Designing an antibody against a response regulator receiver protein

The target is a response regulator receiver protein from Chloroflexota, possibly a single domain of it. The site is a mostly helical surface with adjoining strand and loop residues, mixing charged side chains with hydrophobic patches. The binder is an antibody Fv. All structures and binding effects described here are computed, not measured.

Target sequence: MVVIVDDEPEMRELLVEMLDREDIEALAVDPSNSMEAIRRLQPEVVLLDITMPSISGYDILENIRSDPLLCDTFVIMVTGLAGIEEVAAGLERGADDYITKPFSMEELVVRVRRGFR

Starting design: VH: EVQLVESGGGLVQPGGSLRLSCAASGYTFKNAFMNWVRQAPGKGLEWVGDIYTQTSQQNYNQNFKDRFTISRDKSKNTAYLQMNSLRAEDTAVYYCARGTFEFDPSDALDYWGQGTLVTVSS VL: DIQMTQSPSSLSASVGDRVTITCRASESITEFNQSYLNWFQQKPGKAPKLLIYSASSLQSGVPSRFSGSGSGTDFTLTISSLQPEDFATYYCHQNYSTSLAFGQGTKVEIK

Here is the predicted structure of the unmutated complex.
């Protein structure tokens, strides 16, 4: 299963719908509920938006990597137009992959499926 | 409106088994944790475990993990608590309660059933 | 496992009194400015009812005389002016970890 962390409701709905078309179970949550969902669901993949107003995707990534239960979770960072420097930082901080907005359904699904191995 | 109805409680002898049901209505049995919580007579609330209705991911209070099993049937909008090797100390009212991530804030157990009484007596 | 300890175990109060109940977690249950602490009210023979979620957010339909505060490990439920219908047992609850837990309860009795 996939947990999606994004502060924009429309993006959350879109990502869930894209993955549902490929029979990939997904739950999208607000950043404030991210760690609860990740701990309780123990997803194979987390899609983690980097730039969010109140909570940075990097802070969530750090908490995932610091938790012995979660530290091996496959994390895909999702970046916007201002994410060029953030892509490098995300990979250095232990993200497994990244995807740049805008992205195709094919690009999303291929990267997500890598995490299910 | 969301409604949860427990059933299957009753009198059972020590060492026996019993299966409780929690039927949900007015709510999609998707994207929710269905929780079992028990309360012995005159005592506090004790969390037994839960199940994520979409994936069947289960979490248990370690005190029950070896004797109790939580399951669900999505087609019936129903969660189950299978209790085996029952003891007198398992005498309690058993509640089901819903948590959901669909709305912020999250899994706070916003809806409860009425409870079903299980009595374990020799 | 995170243990939840309430104080006091019971109290006696009169209608109109200000009542304060505390709850302590054995480790922090606050992360990203979200406190995973909820308060429930239970009357004899009834199911628990959610009052407060996320430490301080009032559940829909709950009177404004109820309030919650705190962060980290220390939390408080306050009833600003106790009413006859508020004589009940109150429980704190954490939903931070995969193993959920309730406090032992605080019984509020009529004096």
């Amino acid at each position: 299963m996939v947990v999606i962390v994004d502060d924009e409701p429309e993006m959350r709905e879109l990502l869930v719908e894209m993955l549902d078309r490929e029979d990939i179970e997904a739950l999208a949550v607000d950043p404030s509920n991210s760690m609860e969902a990740i701990r309780r669901l123990q997803p194979e993949v987390v899609l983690l938006d980097i730039t969010m107003p109140s909570i940075s995707g990097y802070d969530i990534l750090e908490n995932i990597r610091s938790d012995p239960l979660l530290c091996d979770t496959f994390v895909i960072m999702v970046t916007g137009l201002a994410g060029i420097e953030e892509v490098a930082a995300g990979l250095e901080r232990g993200a497994d992959d990244y995807i740049t907005k805008p992205f195709s359904m094919e690009e999303l699904v291929v990267r997500v499926r890598r995490g299910f191995r | 409106e969301v409604q949860l109805v427990e059933s299957g409680g009753g009198l059972v002898q020590p060492g026996g088994s019993l299966r409780l049901s929690c039927a949900a209505s007015g709510y999609t049995f998707k994207n929710a944790f269905m929780n079992w919580v028990r309360q012995a007579p005159g005592k506090g609330l004790e969390w037994v475990g839960d199940i994520y209705t979409q994936t069947s991911q289960q979490n248990y209070n370690q005190n029950f993990k070896d004797r109790f099993t939580i399951s669900r049937d999505k087609s019936k909008n129903t969660a189950y608590l299978q209790m085996n090797s029952l003891r007198a100390e398992d005498t309690a009212v058993y509640y089901c309660a819903r948590g959901t991530f669909e709305f912020d804030p999250s899994d706070a157990l916003d809806y409860w059933g009425q409870g079903t009484l299980v009595t374990v007596s020799s | 496992d995170i243990q939840m300890t309430q104080s006091p175990s019971s109290l006696s109060a009169s209608v109109g009194d200000r009542v304060t109940i505390t709850c302590r977690a054995s480790e922090s249950i606050t992360e990203f400015n979200q406190s995973y602490l909820n308060w429930f009210q239970q009357k004899p023979g009834k199911a628990p009812k959610l009052l407060i979620y996320s430490a301080s957010s009032l559940q829909s339909g709950v009177p404004s005389r109820f309030s919650g505060s705190g962060s980290g490990t220390d939390f408080t439920l306050t009833i600003s002016s106790l009413q006859p219908e508020d004589f009940a047992t109150y429980y704190c609850h954490q939903n931070y970890s995969t193993s959920l837990a309730f406090g032992q309860g605080t019984k509020v009795e009529i004096k």

Numbering runs sequentially along each chain rather than following an antibody scheme. Binder residues are marked VH or VL, and unmarked residues belong to the target. Each variant is made from, and compared with, the best design so far.

Q: What happens with VH Asp104Arg in CDR-H3, together with VL Asn95Tyr/Tyr96Leu in CDR-L3?

A: Predicted binding is about the same, so the starting design stays. VH Asp104 sits near the like-charged Asp30, and arginine removes that pairing but finds no steady partner. Meanwhile, VL positions 95 and 96 lose hydrogen bonds to Glu36 and Arg39, respectively, and only pack against them. Gains and losses may cancel.

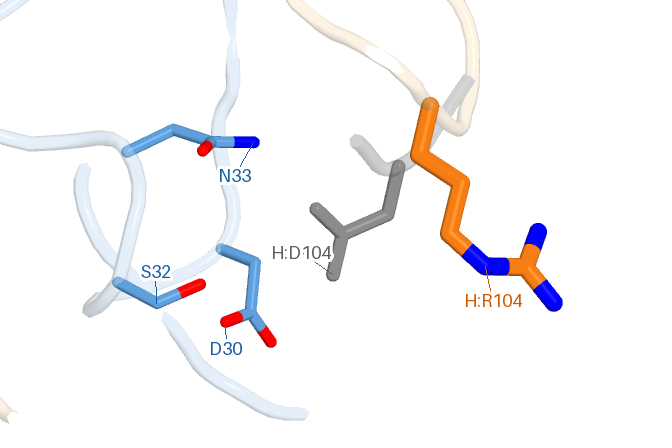
VH Asp104Arg is shown with Asp30, Ser32 and Asn33, with the old side chain gray, the new one orange and target residues blue. Each close-up shows one of several predicted models, with close polar atoms joined by dashes; the discussion ignores those that don't recur across predictions.

Q: How does VH Phe103Tyr/Asp107Ala, in CDR-H3, fare?

A: It scores above the starting design, and both changes are kept. VH Asp107 forms a salt bridge with Arg40 but lies close to the negative Glu36. Alanine gives up the bridge, and its backbone hydrogen-bonds to Glu36. Relief of repulsion is a plausible cause, since neither ring at VH 103 makes steady contact, but the changes are not tested separately.

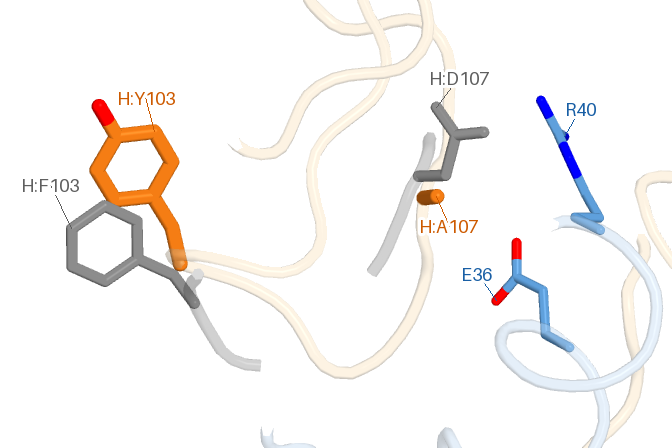
VH Phe103Tyr/Asp107Ala is shown with Glu36 and Arg40.

Q: What does a larger ring in CDR-H2, VH Tyr52Trp, do?

A: Predicted binding hardly moves, and tyrosine stays. Both rings rest against Met1 and Leu41. Tryptophan also reaches Leu27, with no evident benefit.

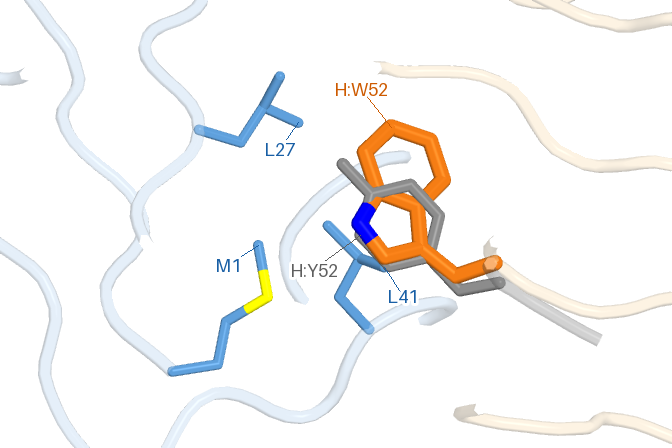
VH Tyr52Trp is shown with Met1, Leu27 and Leu41.

Q: What about VL Thr98Ala in CDR-L3?

A: This change is predicted to strengthen binding and is carried forward. Threonine lies against Arg39, whereas alanine lies against Arg40. A smaller side chain may settle more easily beside these arginines, though the contacts offer no clear explanation.

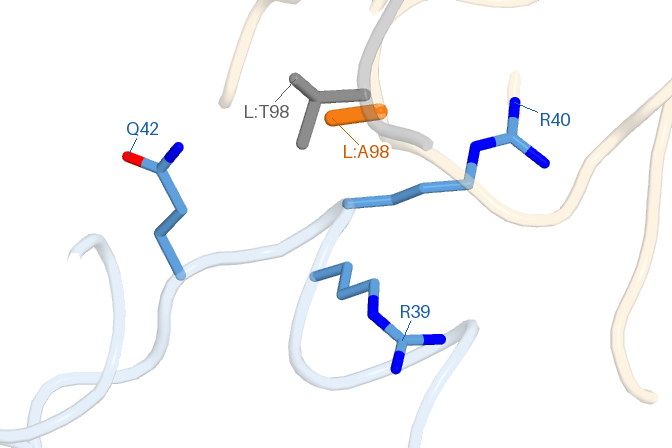
VL Thr98Ala is shown with Arg39, Arg40 and Gln42.

Q: What follows from VH Gly99Ser, at the start of CDR-H3?

A: Predicted binding is stronger, and serine is kept. Glycine has no steady target contact, and serine only grazes Arg40, while VL Tyr96 loses its backbone hydrogen bond to Arg39. These contacts do not explain the gain; perhaps replacing a flexible glycine steadies the loop.

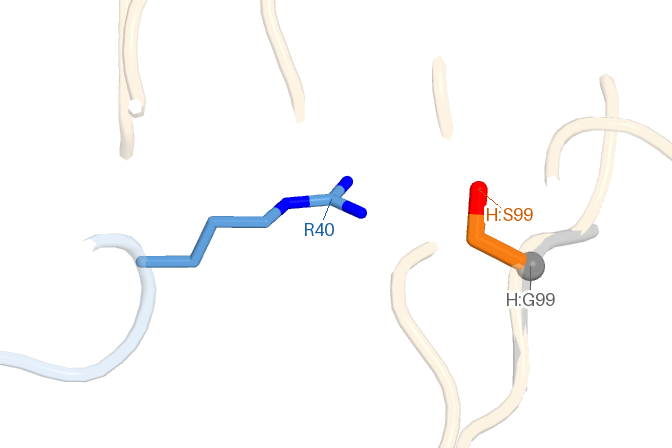
VH Gly99Ser is shown with Arg40.

Q: How does the same loop respond to VH Phe101Thr?

A: The variant scores below the best design so far and is dropped. Phenylalanine covers Leu27, Val29, Glu36 and Ala37, while threonine merely brushes the first two. VH Ser99 gains a hydrogen bond to Arg40, but other binder contacts with Asp30, Ser32 and Asn33 disappear. The ring probably fills a largely hydrophobic patch that threonine cannot span.

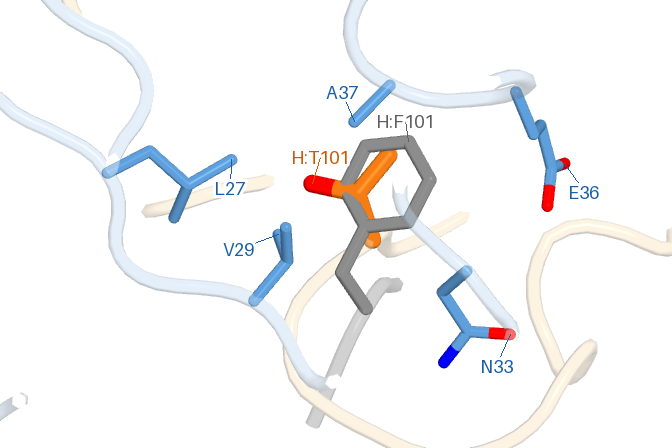
VH Phe101Thr is shown with Leu27, Val29, Asn33, Glu36 and Ala37.

Q: What comes of VH Gln57Phe/Pro105Arg with VL Tyr36His, across CDR-H2, CDR-H3 and CDR-L1?

A: Together they are predicted to strengthen binding, and all are kept. VH Phe57 extends glutamine's contact with Leu41 to Arg40 and Gln42. VH Arg105 makes a backbone hydrogen bond to Asn33, which proline only skims. VL His36 trades tyrosine's bond to the Ser32 backbone for one to Glu36. VH Asn35 and VH Ser99 also gain hydrogen bonds to Arg40, while some contacts elsewhere go. No single change can take the credit.

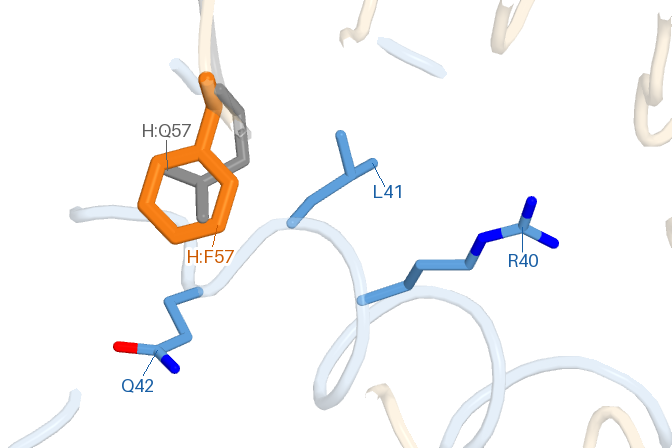
VH Gln57Phe is shown with Arg40, Leu41 and Gln42.

Q: What if VH Gln54Gly removes a side chain from CDR-H2?

A: The variant scores about level, so glutamine remains. Its hydrogen bond and packing with Glu25 shrink to a faint touch, while VL Ala98 gains contact with Arg40. That hydrogen bond appears dispensable.

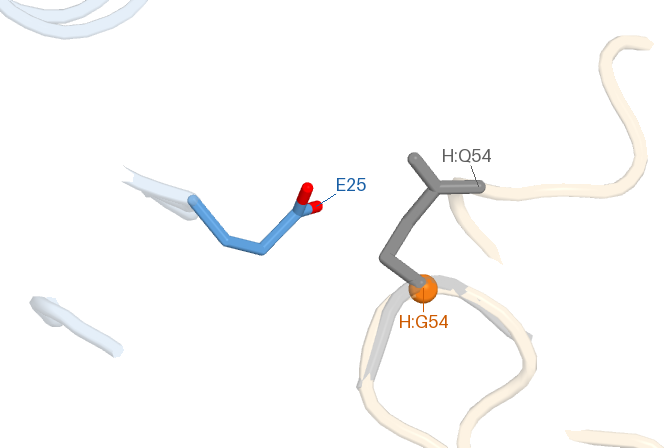
VH Gln54Gly is shown with Glu25.

Q: What is the effect of VH Phe57Ala in the same loop?

A: Predicted binding is essentially unchanged, and phenylalanine stays. Alanine loses the packing on Arg40 and Gln42 and scarcely reaches Leu41, and the VH Asn35 bond to Arg40 goes too. The earlier combined gain therefore seems not to depend on this ring.

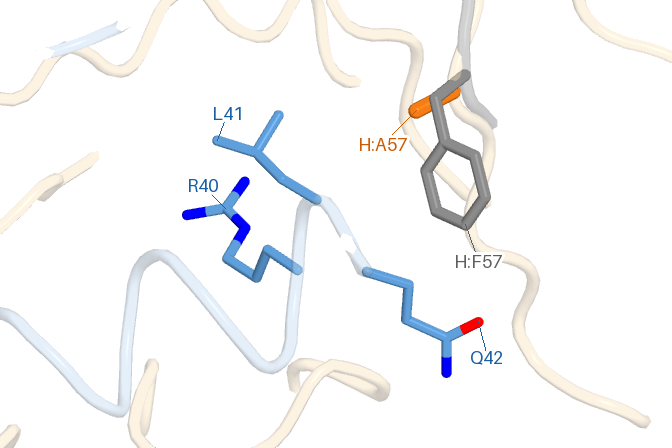
VH Phe57Ala is shown with Arg40, Leu41 and Gln42.

Q: How does adding a hydroxyl in CDR-L1, through VL Phe32Tyr, turn out?

A: It scores about the same and is not adopted. Both rings lie on Ile55 and Ile60. Tyrosine loses contact with Asp59 and hydrogen-bonds to Asn63, but VL Glu31 loses its own bond to Asn63, so one bond may simply replace another.

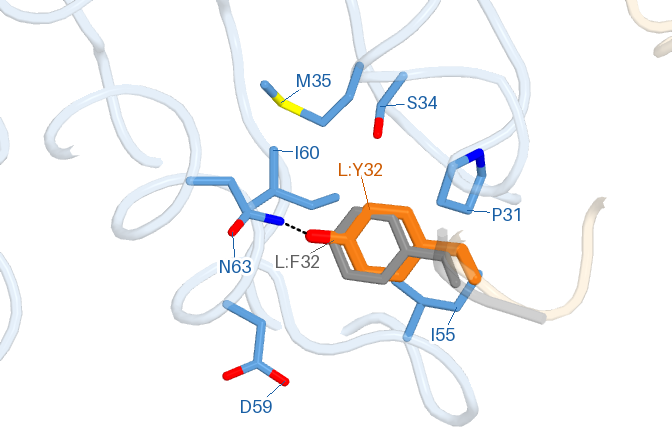
VL Phe32Tyr is shown with target residues including Ile55, Asp59, Ile60 and Asn63.

Q: What does VH Phe33Glu/Tyr52Ser/Ser106Ala, one change in each VH CDR, do?

A: Predicted binding is far weaker, and the changes are discarded. VH Glu33 gains a salt bridge with Arg40 but lacks phenylalanine's contact with Leu41. VH Ser52 loses Met1 and hardly meets Leu41, and VH Ala106 loses serine's hydrogen bond to Glu36. The bonds from VH Asn35 and VH Ser99 to Arg40 also vanish. Uncovering the hydrophobic Met1 and Leu41 probably contributes, though each change's share is unknown.

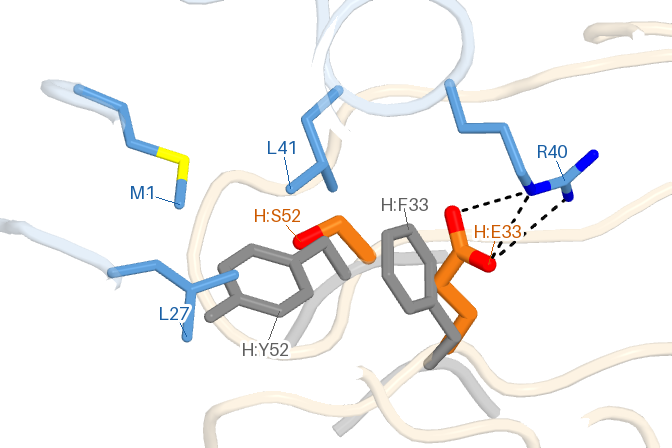
VH Phe33Glu/Tyr52Ser is shown with Met1, Leu27, Arg40 and Leu41.

Q: How does a flexible side chain in CDR-H2, VH Phe57Met, compare?

A: There is little difference in predicted binding, so phenylalanine is retained. Methionine keeps contact with Leu41 and Gln42 but not Arg40. Like alanine, it suggests a tolerant position.

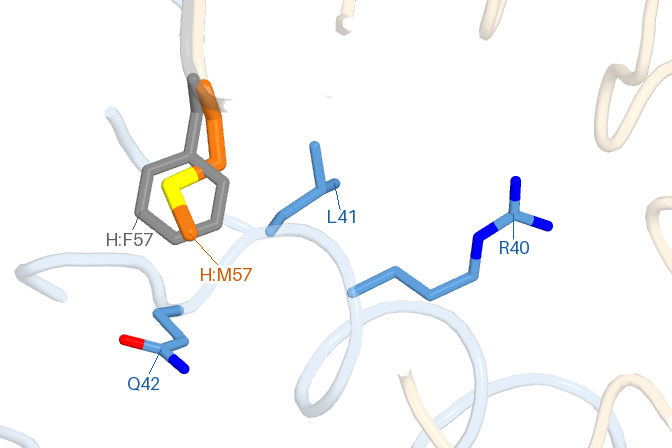
VH Phe57Met is shown with Arg40, Leu41 and Gln42.

Q: What happens with VH Phe33Tyr/Thr55Tyr, in CDR-H1 and CDR-H2?

A: The pair scores far below the best design so far and is dropped. Both positions keep their partners: Arg40 and Leu41 for VH 33, and Met1 and Glu25 for VH 55. However, Arg40 loses its hydrogen bonds from VH Asn35 and VH Ser99 and its packing with VH Phe57. Added bulk may disturb the fit around Arg40, but either change could be responsible.

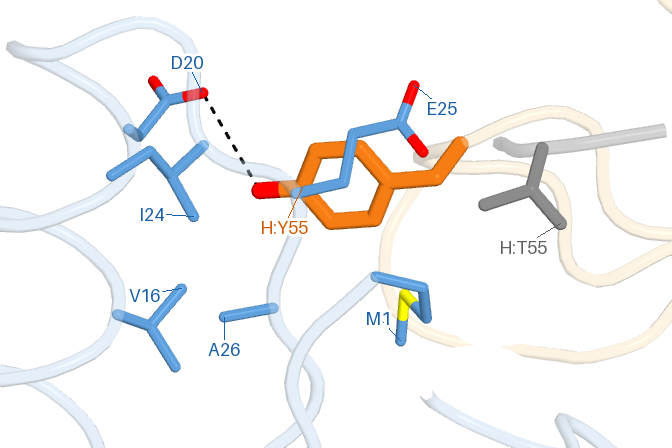
VH Thr55Tyr is shown with target residues including Met1, Ile24 and Glu25.

Q: What about a branched side chain in CDR-H2, VH Tyr52Ile?

A: It is predicted to weaken binding greatly, so tyrosine stays. Isoleucine holds on to Leu41 but loses Met1, and the neighbouring VH Thr55 and VH Phe57 lose contact with Glu25 and Arg40, respectively. Since tryptophan is tolerated here, the position seems to need an aromatic ring's reach and shape, beyond hydrophobicity alone.

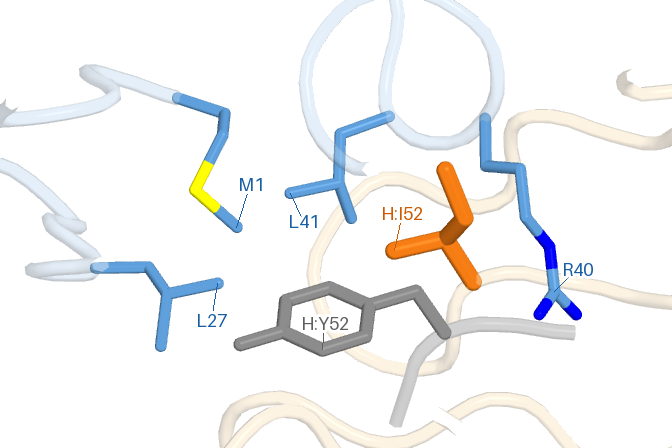
VH Tyr52Ile is shown with Met1, Leu27, Arg40 and Leu41.

Q: What results from VH Gln54Ser in CDR-H2 with VL Glu31Gln in CDR-L1?

A: Predicted binding is much the same, and neither is kept. Serine still touches Glu25 but loses the hydrogen bond. VL Gln31 preserves the contacts with Met35 and Asn63 and replaces the Arg39 salt bridge with a hydrogen bond, while VL Tyr96 loses a bond to Arg39. The charge at VL 31 appears optional.

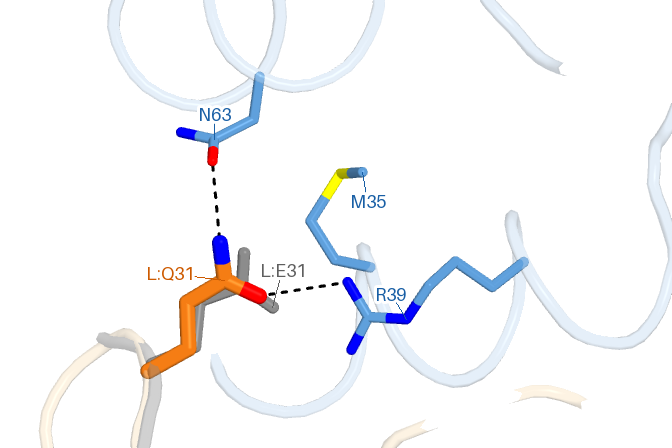
VL Glu31Gln is shown with Met35, Arg39 and Asn63.

The best design overall carries VH Gln57Phe/Gly99Ser/Phe103Tyr/Pro105Arg/Asp107Ala and VL Tyr36His/Thr98Ala. Its predicted binding is far stronger than the starting design's, and its interface is modelled with confidence.

Final design: VH: EVQLVESGGGLVQPGGSLRLSCAASGYTFKNAFMNWVRQAPGKGLEWVGDIYTQTSFQNYNQNFKDRFTISRDKSKNTAYLQMNSLRAEDTAVYYCARSTFEYDRSAALDYWGQGTLVTVSS VL: DIQMTQSPSSLSASVGDRVTITCRASESITEFNQSHLNWFQQKPGKAPKLLIYSASSLQSGVPSRFSGSGSGTDFTLTISSLQPEDFATYYCHQNYSASLAFGQGTKVEIK

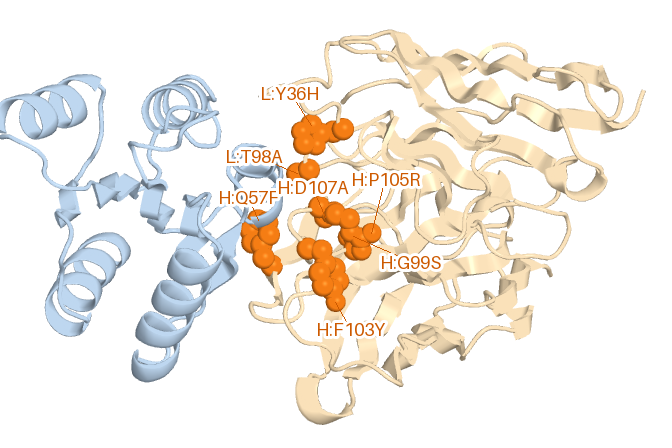
The whole final complex is shown with the target pale blue, the binder pale orange and side chains that differ from the start as orange spheres.

Against this target, the predictions favor aromatic rings over the hydrophobic patches: tyrosine or tryptophan at VH 52 across Met1 and Leu41, and phenylalanine at VH 101 over Leu27, Val29 and Ala37. Phenylalanine also looks safest at VH 33, although it is only changed in combinations. At VL 32, either phenylalanine or tyrosine covers Ile55 and Ile60.

Around Glu36 and Arg40, the predictions favor small, uncharged residues: serine at VH 99, alanine at VL 98 and, less certainly, alanine at VH 107. The best design pairs Arg40 with VH Asp50 and offers Glu36 hydrogen bonds from VH Ser106, VL His36 and VL Asn95. VH 54, VH 57 and VL 31 tolerate the alternatives tried. The predictions argue against losing the rings at VH 52 or VH 101, enlarging VH 33 and VH 55 together, and probably placing an acid beside Glu36, even one that can reach Arg40.